Shaping a nanobody against a phosphopantetheine attachment site

The starting design is a 122-residue nanobody that has no reliably predicted way of sitting on its target, a phosphopantetheine attachment site from Eubacteriales. All structures and binding effects here are computed, not measured.

Target sequence: MEIKQVILKILSSNTEIGEKIHNIKEDESLLDYGMDSLQMMRTVVEIEKALDFKFCDEDLLTANFTSIGSILASVKSVLSDTENN

Starting nanobody: QVQLVESGGGVVQAGGSLRLSCAASGSTSGIQIMAWYRQAPGNVRRLVAAITRSKSLMNYEDSVRGRFTISRDNAENTVSLQMNSLKPEDTAIYYCNVELYGPEDGRFTESWGQGTQVTVSS

This is the structural model for those sequences.
Amino acid sequence: MEIKQVILKILSSNTEIGEKIHNIKEDESLLDYGMDSLQMMRTVVEIEKALDFKFCDEDLLTANFTSIGSILASVKSVLSDTENN
Amino acid sequence: QVQLVESGGGVVQAGGSLRLSCAASGSTSGIQIMAWYRQAPGNVRRLVAAITRSKSLMNYEDSVRGRFTISRDNAENTVSLQMNSLKPEDTAIYYCNVELYGPEDGRFTESWGQGTQVTVSS
């Protein structure tokens, strides 16, 4: 399963966005669709468990998890850092 | 299934400090998020701070950022809230909250403590 599809599934199941996630552009703010900070924390937990990795502190700024695109970029950043470690 | 016991509340003068502690017992292996909420008289319960099991994410209410610090001890299944530079507006009942992740159904469930009173006198 592609990384983006994993993220979309997690967002669909753990937020009130639901099926609307498929109609949201990558640069649109998820806050405008009802995501709150706790749902964001749940999303982080699920991504770490689903992809079996750990975000570093620099990747875990709240602003980095407000859109599909920023979440995807944060995941790719961790995967790149993991390969360098 | 999970039982939460808060401690550390009390009465303190403005500018002072308190440290809240919450111990989780029972079926604790699924706990992923630990949090503190507070409820001032006449208001709804609001998130104060939360921390993930990995400690990779910590979130704070804007009014407490820089003054409060959340921490957790995964071996002891405890979460603490260090409260510095306390103000009368911090007066509230503080509640411990945990969220457990069920991998079988992919859902979070939560448990609440009974609350501990914090009173900041001017």

Residues are numbered sequentially along each chain. Replacements are always in the nanobody, and each round is compared with the current lead, initially the starting design.

What does Ala50→Ser do in CDR2, where the alanine has no dependable contacts?

Result: Predicted binding is reduced. The serine design also lacks a settled position, so contacts cannot explain the drop.

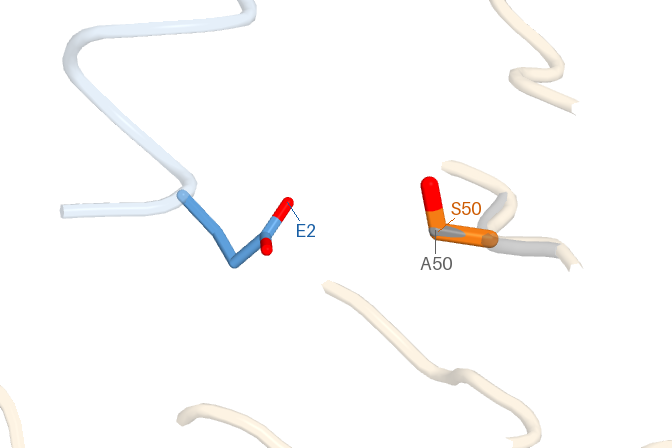
Ala50→Ser near target Glu2, with the old binder laid onto the new pose, the old side chain gray, the new one orange and target residues blue. Each close-up shows one of several predicted models, with close polar atoms joined by dashes; the text goes by what most predictions agree on, which may be fewer bonds.

What about Ser56→Arg in CDR2 with Phe108→Trp in CDR3, neither of which starts with a defined partner?

Result: The pair is predicted to improve binding greatly and becomes the current lead. Arg56 forms salt bridges with the target's Glu48 and Asp57, hydrogen-bonds to its Phe55 backbone and rests against Leu60. Trp108 lies across the target's helical Arg42, Val45 and Glu46, hydrogen-bonding to the last. Two separate anchors probably fix the orientation.

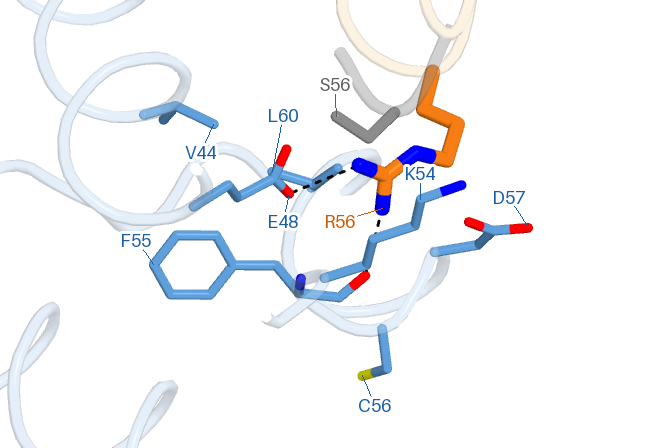
Ser56→Arg with target Glu48, Phe55, Asp57 and Leu60.

What happens with Arg56→Ser alone, at the residue bridging to the target's Glu48 and Asp57?

Result: The reversal is computed to be unfavorable, and Arg56 stays. Serine only grazes the target's Glu48 and Phe55, apparently too short to span this patch.

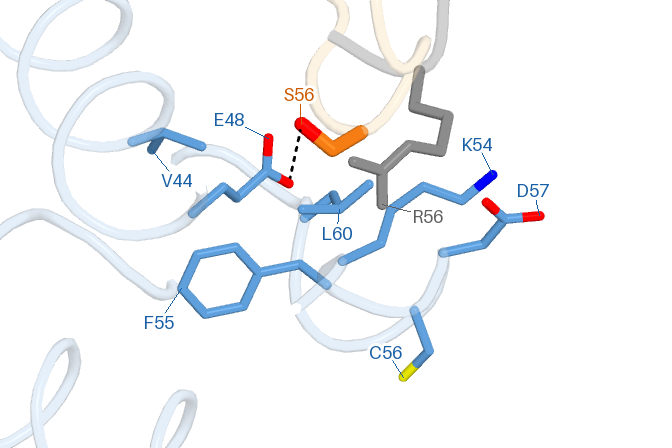
Arg56→Ser with target Glu48, Phe55, Asp57 and Leu60.

Does Asp105→Thr matter, at a CDR3 residue with no lasting target contact?

Result: Predicted binding is essentially unchanged, and the lead stands. Threonine finds no steady partner either, which likely explains the indifference.

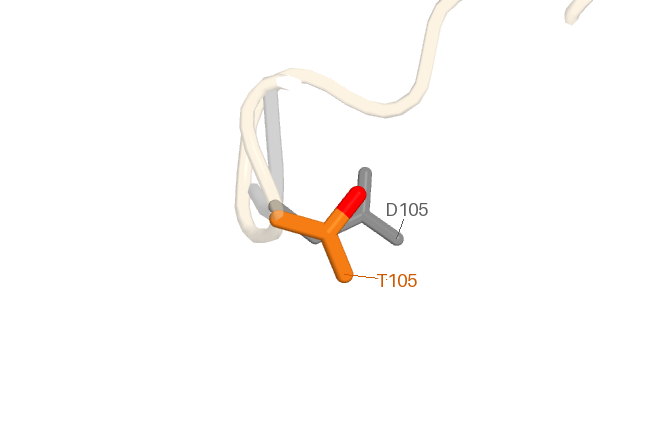
Asp105→Thr, with no target residue close enough to draw.

How does Trp108→Tyr fare, where the indole covers the target's Arg42, Val45 and Glu46?

Result: The design is far less likely to bind, by the model, and loses its defined placement. Tyrosine's single ring probably cannot match the indole's combination of broad surface and well-placed hydrogen-bond donor. Trp108 stays.

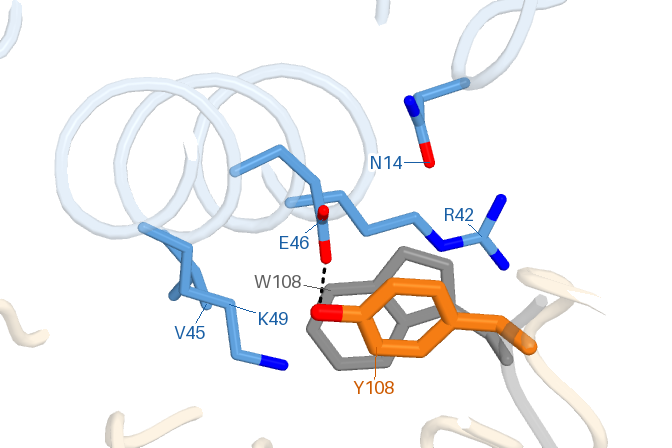
Trp108→Tyr with target Arg42, Val45 and Glu46.

What follows from Arg56→Tyr, at the contact with the target's Glu48, Phe55, Asp57 and Leu60?

Result: Predicted binding is about the same, so arginine is kept. Tyrosine leans on the target's Asp57 and Leu60, while the salt bridges disappear, as does the hydrogen bond from nanobody Tyr101 to target Glu46. Ring packing seems able to compensate for charge pairing here.

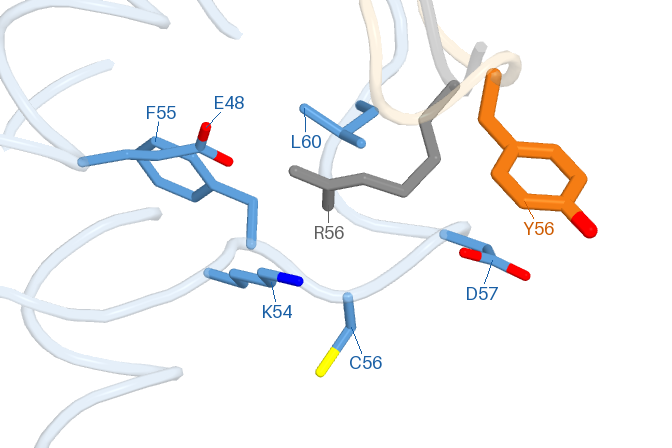
Arg56→Tyr with target Glu48, Asp57 and Leu60.

What of Leu57→Val in CDR2 with Tyr101→Arg in CDR3? The leucine touches the target's Met41 and Val44; the tyrosine lies against Glu46 and Lys49, hydrogen-bonding to Glu46.

Result: The pair is predicted to impair binding and is dropped. Val57 merely brushes the target's Leu60, and Arg101 pairs with target Glu46 but sits near the like charge of Lys49. The nanobody shifts, trading several other contacts. Lost packing or repulsion could each be responsible.

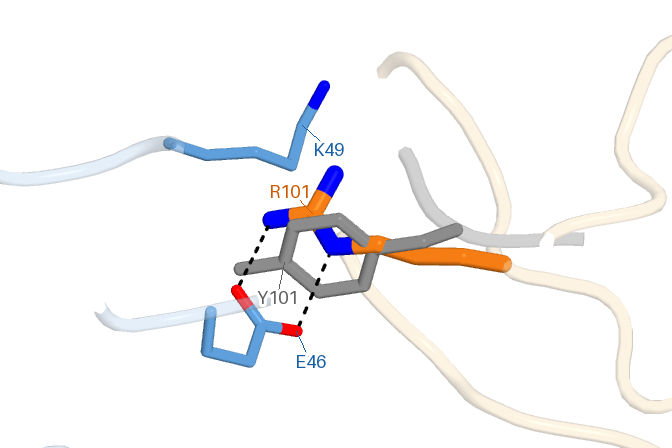
Tyr101→Arg with target Glu46 and Lys49.

What does Glu99→Tyr do in CDR3, where glutamate forms a salt bridge with the target's Arg42?

Result: Predicted binding holds about level, and the lead is retained. Tyrosine rests on the target's Leu38, perhaps offsetting the loss of both the salt bridge and nanobody Tyr101's hydrogen bond to target Glu46.

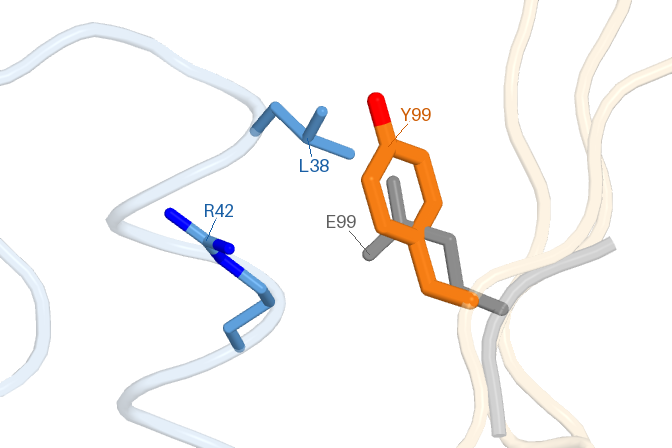
Glu99→Tyr with target Leu38 and Arg42.

How do Arg56→Met and Tyr101→Lys behave together? The arginine pairs with the target's Glu48 and Asp57, and the tyrosine meets its Glu46 and Lys49.

Result: Predicted binding is sharply reduced, with no trustworthy placement, so neither is kept. Methionine cannot form salt bridges, and lysine may repel the target's Lys49, but their effects cannot be separated.

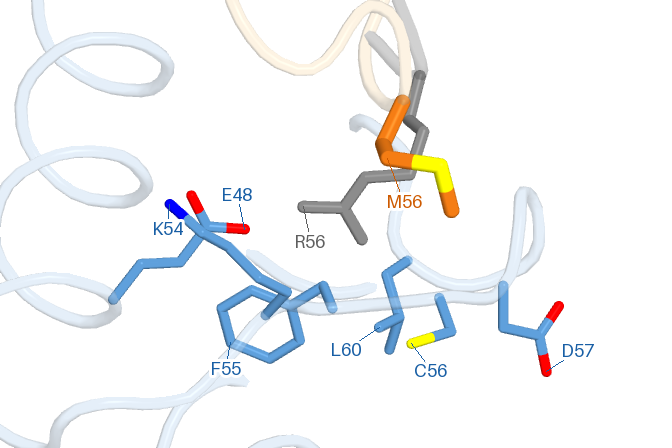
Arg56→Met with target Glu48, Asp57 and Leu60.

What about Thr52→Asn in CDR2 with Glu99→Asp, residues that contact the target's Met41 and Arg42, respectively?

Result: This round is computed to be unfavorable and is set aside. Asp99 preserves the salt bridge, while Asn52 hardly reaches the target's Met41. Weaker nonpolar packing is a plausible cause, though the shorter acid may contribute.

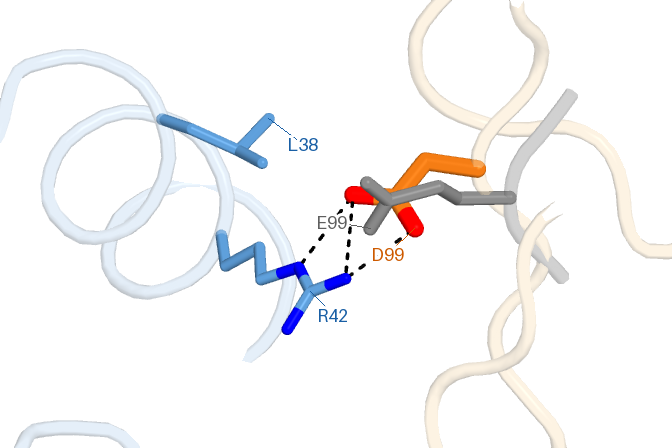
Glu99→Asp with target Leu38 and Arg42.

What comes of Leu57→Phe with Trp108→Phe? The leucine sits on the target's Met41 and Val44, the tryptophan on its Arg42, Val45 and Glu46.

Result: The pair is predicted to impair binding severely, leaving no clear docking position, and is discarded. Given the earlier tyrosine result, losing the indole may be explanation enough, so little can be concluded about Phe57.

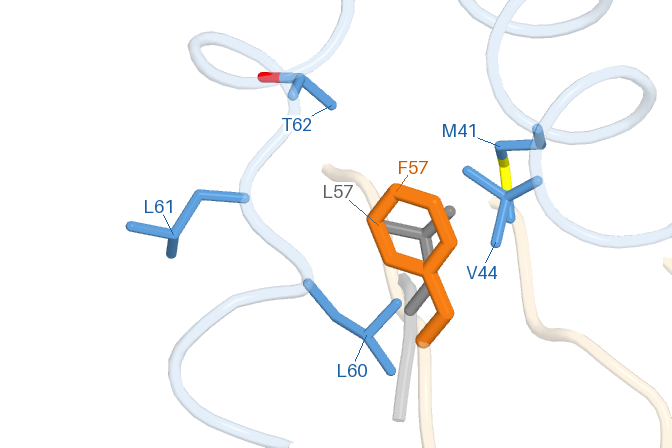
Leu57→Phe with target Met41, Val44 and Leu60.

How does Gln32→Arg in CDR1 fare with Asn59→Val in CDR2? The glutamine touches the target's Val45 and Lys49, and the asparagine hydrogen-bonds to its Ser37.

Result: By the model, this design is much less likely to bind and has no settled placement, so the lead stands. Arginine may repel the target's Lys49, and valine's side chain cannot hydrogen-bond; either could matter.

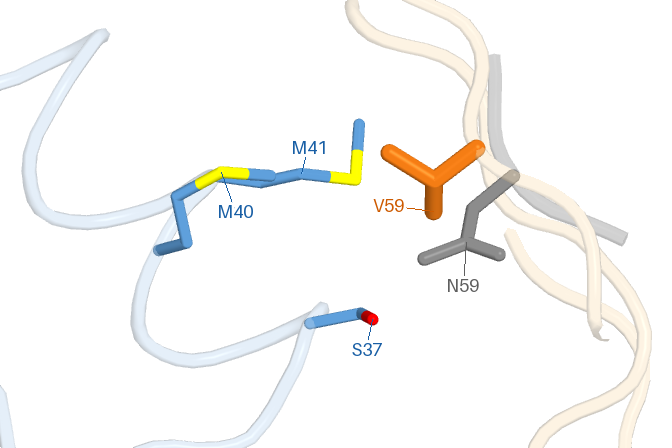
Asn59→Val with target Ser37, Met40 and Met41.

What about Gln32→Glu with Leu57→Phe, where glutamine meets the target's Val45 and Lys49, and leucine its Met41 and Val44?

Result: Predicted binding is improved, making this the current lead. Both old sets of contacts survive. Glu32 adds a salt bridge to the target's Lys49, and Phe57 extends to its Leu60, Leu61 and Thr62. Nanobody Trp108 also gains a hydrogen bond to target Asn14. Matched charge and fuller hydrophobic packing may both help.

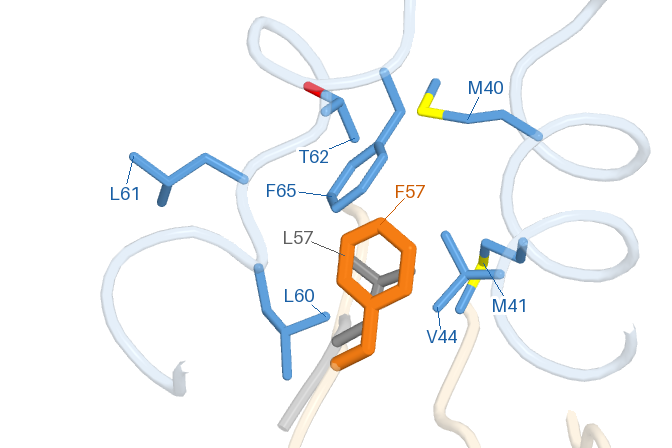
Leu57→Phe with target Met41, Val44, Leu60, Leu61 and Thr62.

What do Arg56→Asp and Asn59→Tyr do? The arginine bridges to the target's Glu48 and Asp57, while the asparagine bonds to its Ser37 and touches Met41.

Result: They are predicted to impair binding and are not adopted. Asp56 sits near the target's Asp57, where repulsion is likely. Tyr59 contacts target Ser37 without the hydrogen bond, and nanobody Phe57 loses target Leu61.

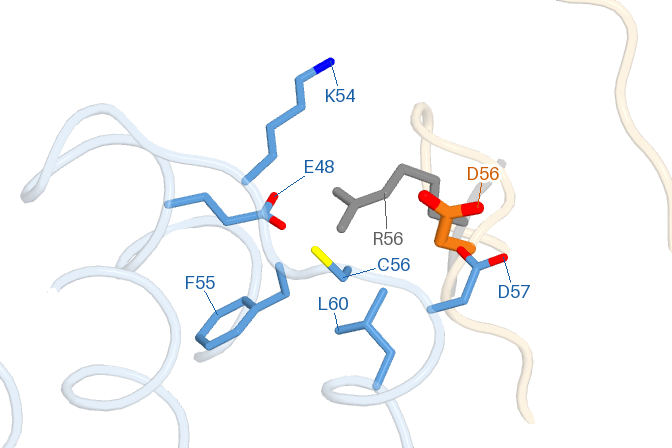
Arg56→Asp with target Glu48, Asp57 and Leu60.

How does Glu99→Gln fare, where glutamate now touches the target's Leu38 as well as pairing with Arg42?

Result: The replacement is computed to be favorable and joins the current lead. Glutamine keeps the Leu38 contact and hydrogen-bonds to Arg42, while nanobody Ile33 gains contact with target Val45. A neutral amide may be easier to bury than a carboxylate.

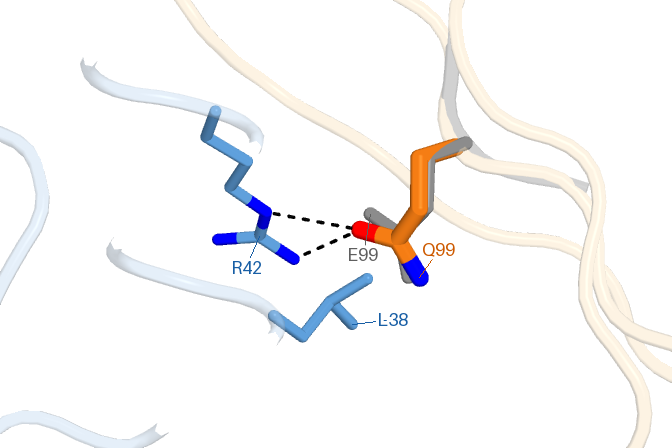
Glu99→Gln with target Leu38 and Arg42.

What happens with Glu32→Gln and Ile33→Val in CDR1? The glutamate touches the target's Val45 and pairs with Lys49; the isoleucine contacts its Leu38, Met41, Arg42 and Val45.

Result: Predicted binding is greatly reduced, and both are rejected. Gln32 retains only Val45, and Val33 just skims Leu38, Met41 and Arg42. Losing a charge pair and central packing together probably accounts for the drop.

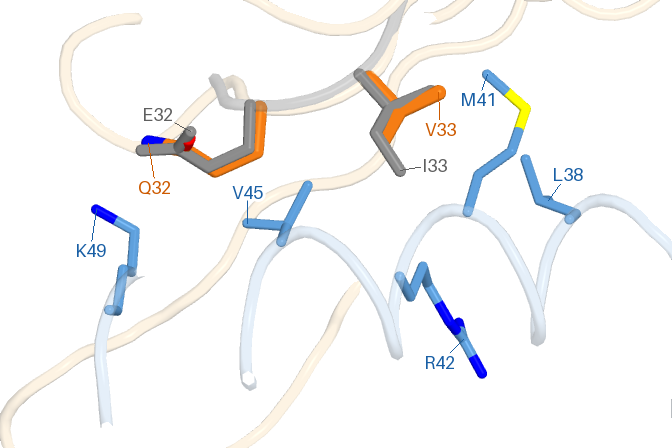
Ile33→Val and Glu32→Gln with target Leu38, Met41, Arg42, Val45 and Lys49.

What of Asn59→Glu with Tyr101→Ile? The asparagine meets the target's Ser37, Met41 and Thr62, and the tyrosine its Glu46 and Lys49.

Result: The design is less likely to bind, by the model, so the lead remains. Glu59 hydrogen-bonds to target Ser37 and Thr62 but leaves Met41, and Ile101 scarcely reaches Lys49. Nanobody Glu32 and Ile33 also lose some packing. These losses seem to outweigh the added bond.

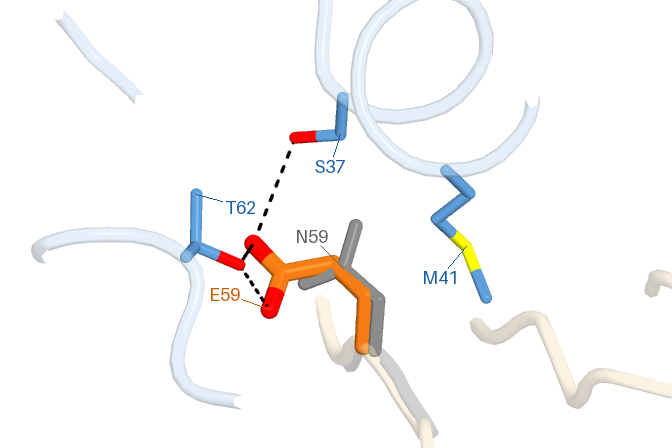
Asn59→Glu with target Ser37, Met41 and Thr62.

How do Glu32→Pro and CDR2's Ile51→Ser fare? The glutamate engages the target's Val45 and Lys49, while the isoleucine only brushes its Met41.

Result: The pair is computed to be strongly unfavorable and is dropped. Pro32 loses the salt bridge and only grazes Val45, while Ser51 remains marginal. Nanobody Ile33, Phe57 and Asn59 also lose contacts, suggesting that either replacement may disturb the loops.

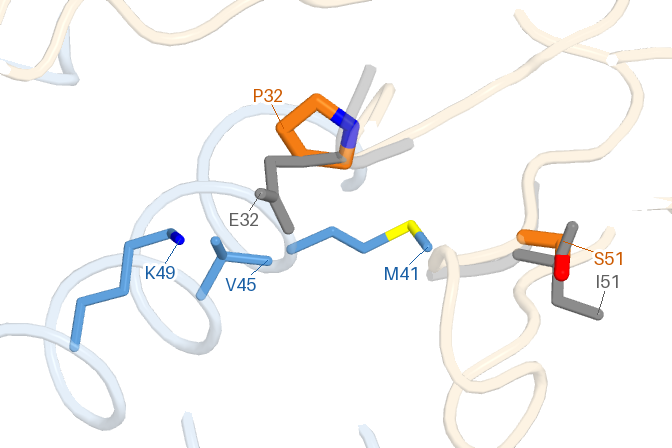
Glu32→Pro and Ile51→Ser with target Met41, Val45 and Lys49.

The best design overall carries Gln32→Glu, Ser56→Arg, Leu57→Phe, Glu99→Gln and Phe108→Trp. It is predicted to bind far better than the start, with moderate confidence in the modelled interface.

Final nanobody: QVQLVESGGGVVQAGGSLRLSCAASGSTSGIEIMAWYRQAPGNVRRLVAAITRSKRFMNYEDSVRGRFTISRDNAENTVSLQMNSLKPEDTAIYYCNVQLYGPEDGRWTESWGQGTQVTVSS

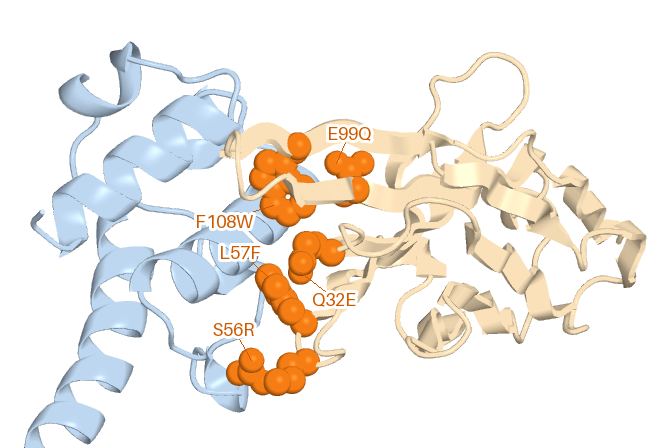
The final complex, with the target pale blue, the nanobody pale orange and side chains that differ from the start as orange spheres.

The predictions favor a nanobody that covers the target's helical face from Leu38 to Lys49 and the neighboring stretch around Leu60. Tryptophan at nanobody position 108 has the clearest support, lying over target Arg42, Val45 and Glu46. Position 56 favors a large side chain, either arginine pairing with target Glu48 and Asp57 or tyrosine packing nearby. Position 99 does best with neutral glutamine beside target Arg42.

Evidence from paired replacements also favors nanobody Ile33 and Phe57 on the hydrophobic surface around target Met41, Glu32 opposite target Lys49, Tyr101 against target Glu46, and Asn59 bonding to target Ser37. The predictions argue against single rings at nanobody position 108, serine or aspartate at 56 and, less certainly, smaller side chains at 33 and 57 or positive charges at 32 and 101.